# Shaping a minibinder against a phage tail assembly chaperone

The target is the phage tail assembly chaperone protein, TAC.

Target sequence: MSKTNHGTTYVVVGDDKHELRLTLKAVKGIEARFGGLAPALHEVQKLSLGATAAVIAIGSGMSTKPKDIEALEEQIFDAGLGNVAPEVLPYLLSALNPAGKSDEEVEKEAAAGNE

Starting binder sequence: SDEVLEKLEIALRLFIRALRTFIEIVEEQEEEDEEAEEANLRILELIISFFISDVREILEEASQ

Computed backbone of the complex, before any changes:
Amino acid sequence: MSKTNHGTTYVVVGDDKHELRLTLKAVKGIEARFGGLAPALHEVQKLSLGATAAVIAIGSGMSTKPKDIEALEEQIFDAGLGNVAPEVLPYLLSALNPAGKSDEEVEKEAAAGNE
Amino acid sequence: SDEVLEKLEIALRLFIRALRTFIEIVEEQEEEDEEAEEANLRILELIISFFISDVREILEEASQ
């Protein structure tokens, strides 16, 4: 289970802990790379090493250059793709869930008060 | 063939893994209103549709 359900997901790869934040920039980056959030979910669900690495890189705001993605892929492979990819799924599921609200949306609704 | 069966087994295991992950997320949710339930069902349908799509691709490839 993800360590948070507020749009932020932590993914552990070996000794590194990556903070994946549900931001507009990250969503747009994933959409640009995969053609949509649903295709990204599909690729990670299929245990695509490249997709798992790319989502982690984009969601955490690290470099997405091919060399940096390849380095992350090696780390994921060493940690076990079957251990890492399931930790990424909650992040993508949160991004896809229109009734599941980001921290920003919850704050907007609370601020609006009477709507 | 043995190759088709192996591909179908892999697809099924990946689907079950995704489903387990999804169920765990849903069980940890504190929200129980109808809007949250409908959103969860739509995501579940998406996960299932991916599995069906994968199976269809495997079978179409095998028919060539």

Every structure and effect described here is a computed prediction, not a measurement.

## The surface around target His42, Gln45 and Leu47

Problem: What happens if the binder takes Glu24 to Met in helix 1 and Phe50 to Lys in helix 2?

Solution: Predicted affinity is lower, so the starting design remains the parent. Phe50 lies against target Ala38, Leu41, His42 and Gln45, while Glu24 has no lasting contact. A charge may suit that partly nonpolar patch poorly, but the mutant cannot be placed reliably.

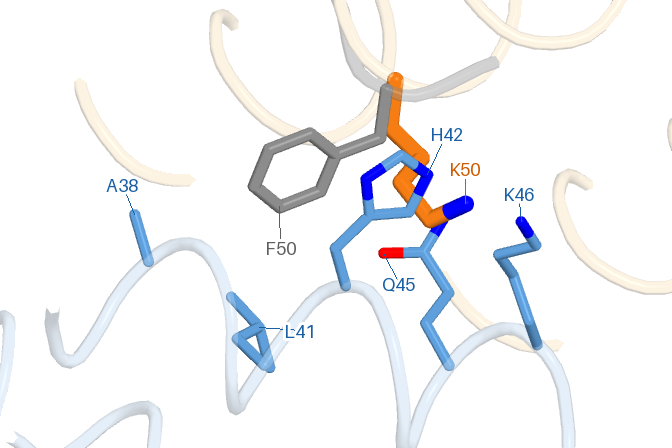
Phe50 to Lys, overlaid on the parent's pose, with the old side chain gray, the new one orange, and target Ala38, Leu41, His42, Gln45 and Lys46 blue. In every panel, a dashed line is a polar contact in that particular model; the text counts only contacts that most of the models share.

Problem: How does the binder fare with Phe50 to Gln and, in helix 1, Phe22 to Val?

Solution: The pair is predicted to be damaging, and the binding position is uncertain. Both rings go, including the one resting on target Leu93, so either loss could be responsible.

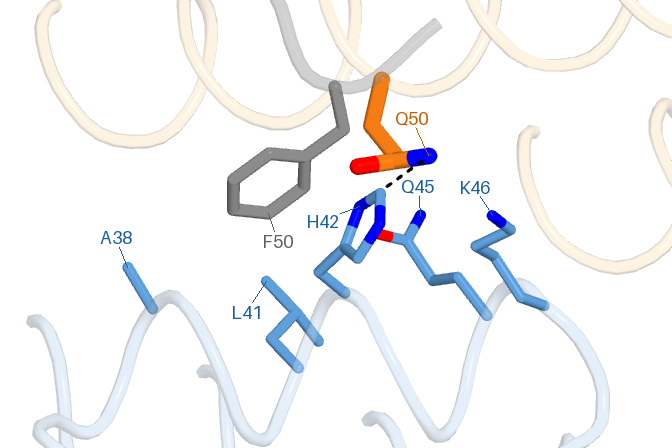
Phe50 to Gln beside target Ala38, Leu41, His42 and Gln45.

Problem: What about binder Phe50 to Thr, with Leu14 to Gln and Glu28 to Tyr in helix 1?

Solution: Predicted affinity is lower, with no dependable pose. Glu28 has no steady partner, but Leu14 touches target Lys46 and Leu47, where polar glutamine may be a poor substitute.

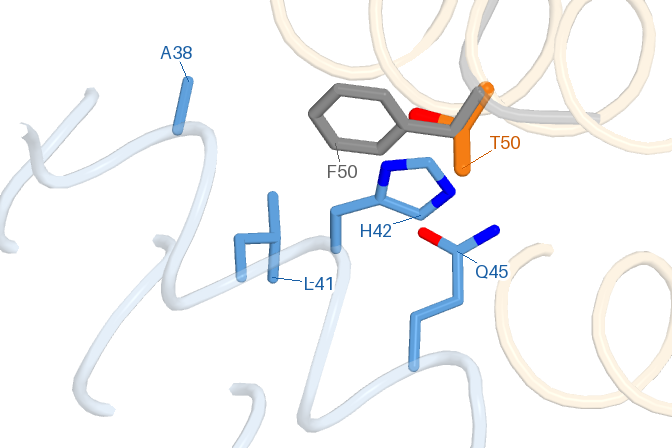
Phe50 to Thr, overlaid on the parent's pose, near target Ala38, Leu41, His42 and Gln45.

Problem: What follows from binder Leu14 to Phe and, in helix 2, Asp54 to Leu?

Solution: These mutations are predicted to be damaging. Leucine cannot reproduce the hydrogen bond from Asp54 to target His42, and phenylalanine may crowd target Leu47. Without a trustworthy pose, both explanations are guesses.

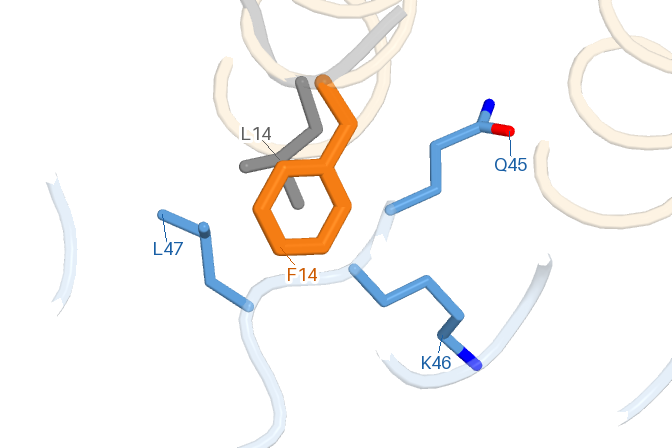
Leu14 to Phe, overlaid on the parent's pose, near target Gln45, Lys46 and Leu47.

Problem: How do binder Leu14 to Ile, Ser49 to Gly and Phe50 to Asn work together?

Solution: Predicted affinity is higher, and this mutant becomes the parent. Ile14 keeps target Leu47 and trades Lys46 for Gln45 and Pro86. Asn50 gives up target Ala38 and Leu41 but stays against His42 and hydrogen bonds to Gln45. Position 49, in helix 2, has no steady contact either way.

Elsewhere, binder Gln29 gains a hydrogen bond to target Asn97, and binder Ile47 meets target Leu93 while its backbone bonds to Gln45. Binder Thr21 and Ile25 lose target Leu89 and Pro90, respectively. The interface appears to resettle, and no single mutation can take the credit.

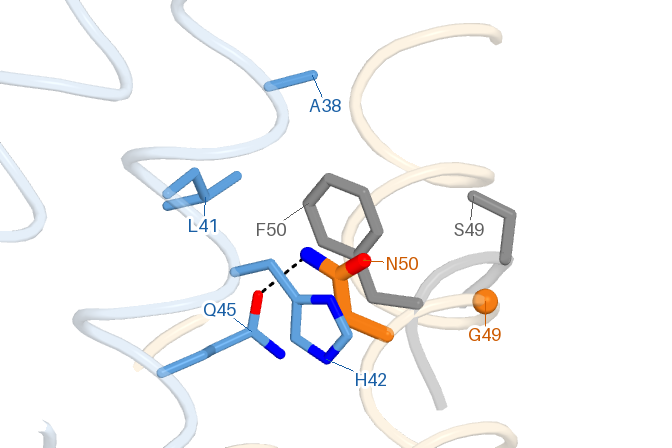
Phe50 to Asn and Ser49 to Gly, with target Ala38, Leu41, His42 and Gln45.

## Helix 1 beside target Leu47 and Pro86

Problem: What does binder Ile14 to Phe do alone?

Solution: It is predicted to be damaging. Isoleucine fits among target Gln45, Leu47 and Pro86, whereas the mutant finds no convincing position. The site probably lacks room for a ring.

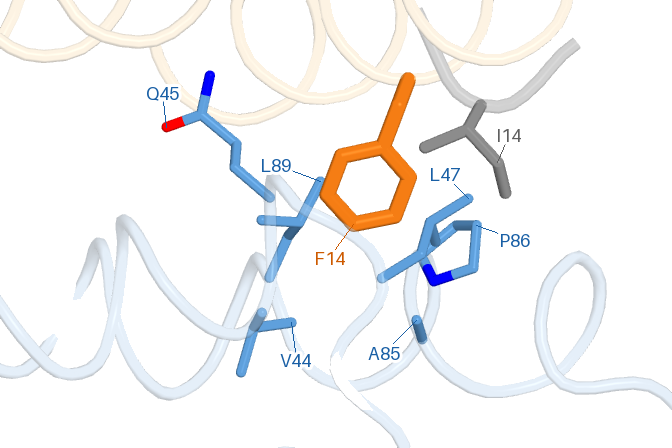
Ile14 to Phe among target Gln45, Leu47, Ala85, Pro86 and Leu89.

Problem: And binder Ala11 to His, one helical turn earlier?

Solution: Predicted affinity is much higher, and His11 is carried forward. Alanine makes no lasting contact, but histidine reaches target Leu47, and binder Ile14 adds target Ala85. The larger side chain plausibly covers more of this nonpolar surface.

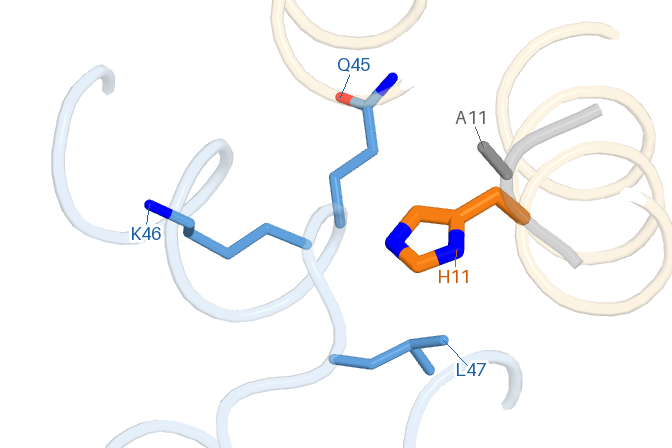
Ala11 to His beside target Gln45, Lys46 and Leu47.

Problem: What comes of binder Ile14 to Val with Ile47 to Gly in helix 2?

Solution: The combination is predicted to be strongly damaging, and its pose is unresolved. In the parent, Ile14 nestles among target Gln45, Leu47, Ala85, Pro86 and Leu89, and Ile47 meets target Leu93. Trimming both probably sacrifices packing, and glycine may also loosen the helix.

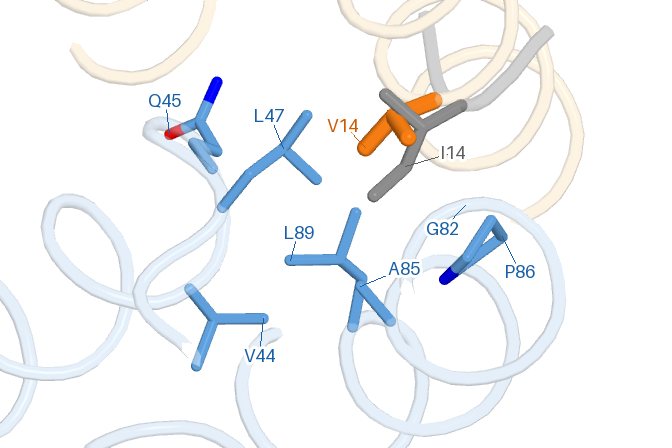
Ile14 to Val among target Gln45, Leu47, Ala85, Pro86 and Leu89.

Problem: How about binder Ile14 to Ala with Phe22 to Leu?

Solution: This mutant has lower predicted affinity. Ala14 retains only target Pro86, and Leu22 loses the faint contact Phe22 has with target Leu93. Binder Arg17 also loses target Leu89. Binder His11 gains packing and a hydrogen bond at target Lys46, apparently too little to compensate.

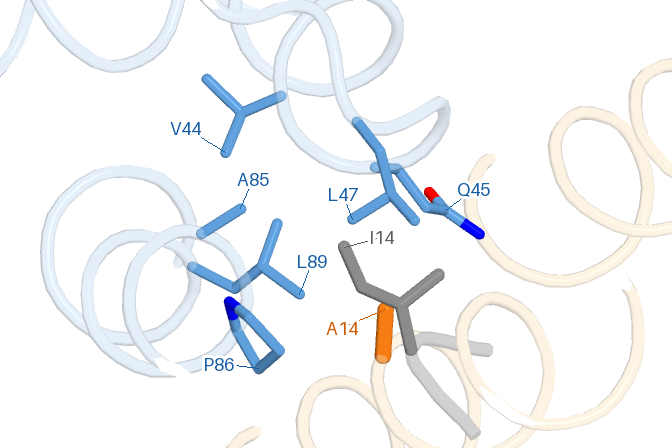
Ile14 to Ala among target Gln45, Leu47, Ala85, Pro86 and Leu89.

## The binding faces of both helices

Problem: What is the effect of binder Arg17 to Ser in helix 1, with Leu46 to Phe and Ile47 to Gln in helix 2?

Solution: Predicted affinity is far lower. In the parent, Arg17 lies along target Pro86 and Leu89, Leu46 against target Ala38 and Leu41, and Ile47 against target Leu93. All this packing is at risk, but with no reliable pose the blame cannot be divided.

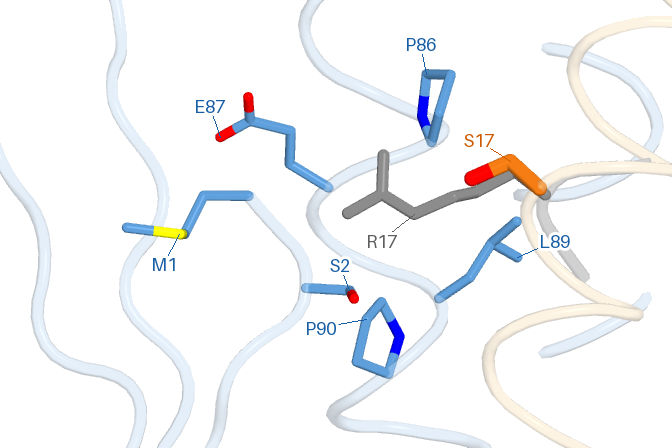
Arg17 to Ser, overlaid on the parent's pose, near target Pro86, Glu87, Leu89 and Pro90.

Problem: What does binder Asp54 to Tyr bring by itself?

Solution: It is predicted to be very damaging. Tyrosine still touches target Lys46 but loses the hydrogen bond to His42. Binder Ile10 and Leu46 also come away from target Leu47 and Leu41, respectively. A short, acidic hydrogen bond acceptor seems to suit these histidine and lysine neighbors better than a bulky ring.

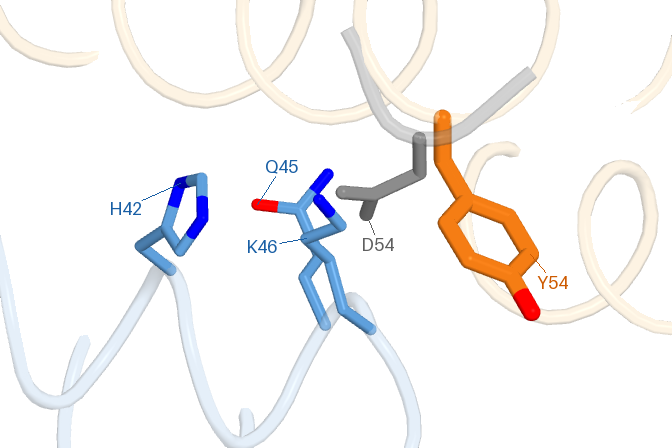
Asp54 to Tyr beside target His42, Gln45 and Lys46.

Problem: What if the binder takes Ala18 to Lys in helix 1, Glu31 to Leu in the loop, and Asp54 to Asn?

Solution: Predicted affinity is much lower, and no clear pose emerges. Ala18 only grazes target Leu89 and Leu93, where a long, charged lysine may be unwelcome. Asn54 removes the negative charge beside target His42 and Lys46, another possible cost. Glu31 has no steady contact to lose.

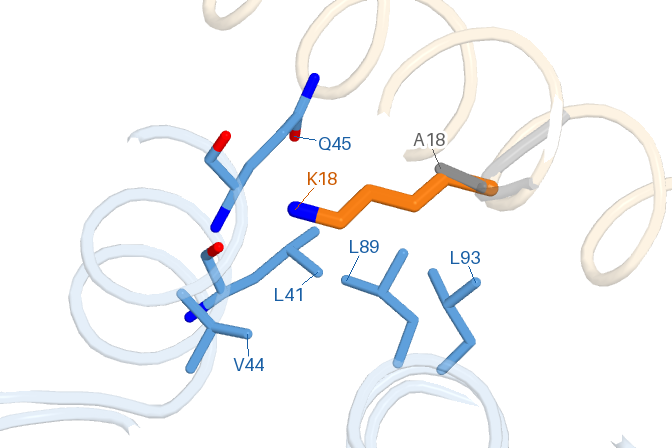
Ala18 to Lys, overlaid on the parent's pose, near target Leu41, Val44, Gln45, Leu89 and Leu93.

## The target's Pro98 loop and the polar contacts

Problem: How do binder Ala36 to Gln and Phe51 to Tyr, both in helix 2, compare with the parent?

Solution: They are predicted to be advantageous, and both join the parent. Gln36 rests on target Pro98, which alanine hardly reaches, while either ring at position 51 merely brushes target Gln45. The longer reach is a plausible cause, though neither mutation is tested alone.

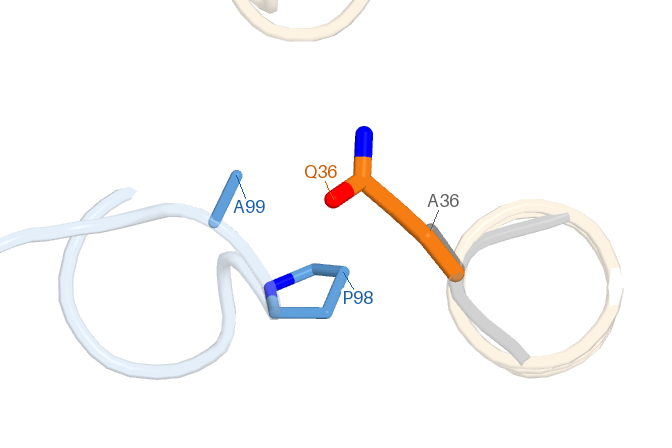
Ala36 to Gln beside target Pro98 and Ala99.

Problem: What results from binder Asn50 to Gln with Glu57 to Phe, farther along helix 2?

Solution: The mutant's predicted affinity is far lower, and its placement is uncertain. Asn50 now hydrogen bonds to target His42 and Gln45, and Glu57 forms a salt bridge with target Lys46. Glutamine may be too long for those bonds, and phenylalanine cannot form the bridge.

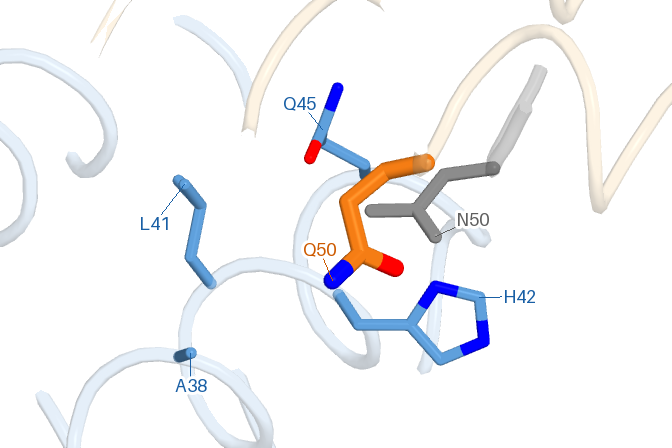
Asn50 to Gln near target Ala38, Leu41, His42 and Gln45.

Problem: What happens with binder Arg17 to His?

Solution: The mutation is predicted to be severely damaging. Arginine lies along target Pro86 and Leu89 and pairs its charge with Glu87. Histidine keeps Pro86, adding a hydrogen bond to its backbone, but loses the others, probably because it is shorter and mostly neutral. Binder Gln36 also shifts from target Pro98 to Ala99, and binder Phe22 settles on target Leu93.

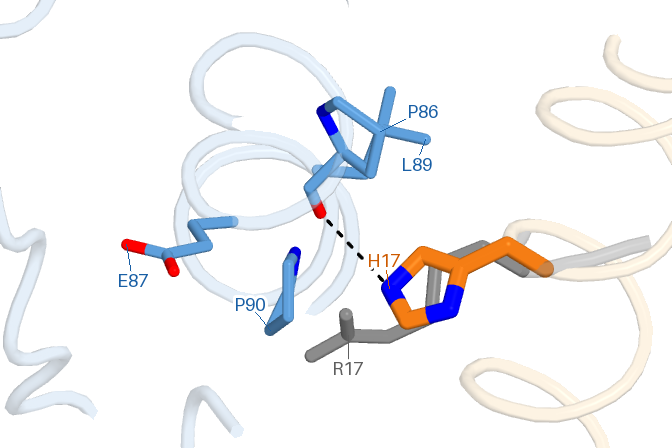
Arg17 to His beside target Pro86, Glu87, Leu89 and Pro90.

Problem: How does binder Glu57 to Leu fare?

Solution: Predicted affinity is lower. The salt bridge to target Lys46 disappears and leucine finds no lasting partner, which suggests that the charge is what counts here.

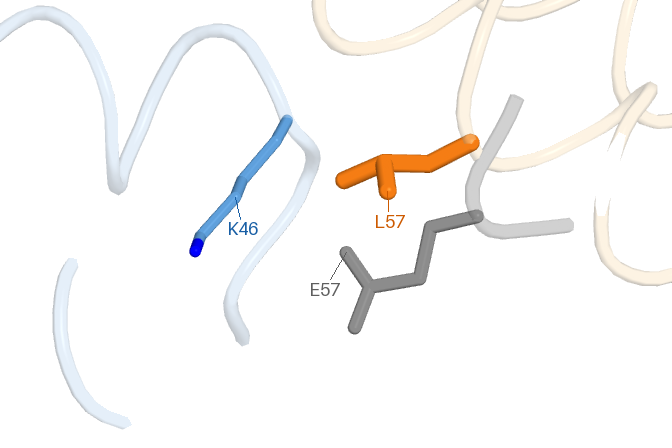
Glu57 to Leu near target Lys46.

## The interface as a whole

The best design carries Ala11 to His, Leu14 to Ile, Ala36 to Gln, Ser49 to Gly, Phe50 to Asn and Phe51 to Tyr. Its predicted affinity is much higher than the starting binder's, and its interface is modelled with confidence.

Final binder sequence: SDEVLEKLEIHLRIFIRALRTFIEIVEEQEEEDEEQEEANLRILELIIGNYISDVREILEEASQ

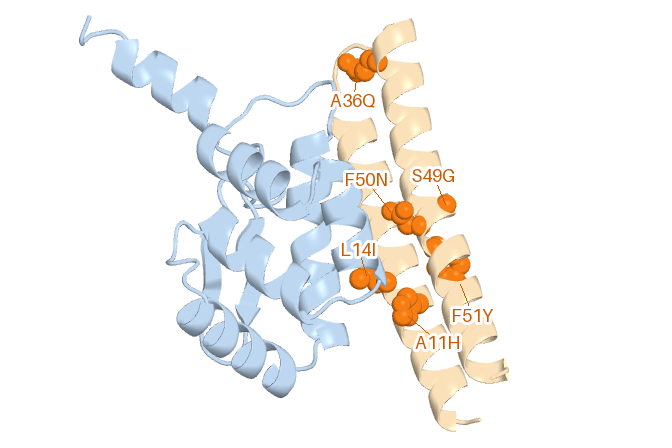
The final complex, with the target pale blue, the binder pale orange, and side chains that differ from the start as orange spheres.

On binder helix 1, the predictions favor histidine at 11 against target Leu47, a medium-sized, branched isoleucine at 14 between target Leu47 and Pro86, and a long, positive arginine at 17 reaching target Glu87.

On helix 2, they favor a short amide at 50 for target His42 and Gln45, and acids at 54 and 57 for target His42 and Lys46. Aliphatic residues at 46 and 47 cover target Ala38, Leu41 and Leu93, and glutamine at 36 reaches target Pro98. The evidence for 36, 46, 47 and 50 comes only from combined mutations.

The predictions argue against bulky rings at binder positions 14 and 54, and against giving up the charges at 17 and 57. More tentatively, they discourage shrinking 14 or 47, lengthening Asn50, or placing lysine at 18.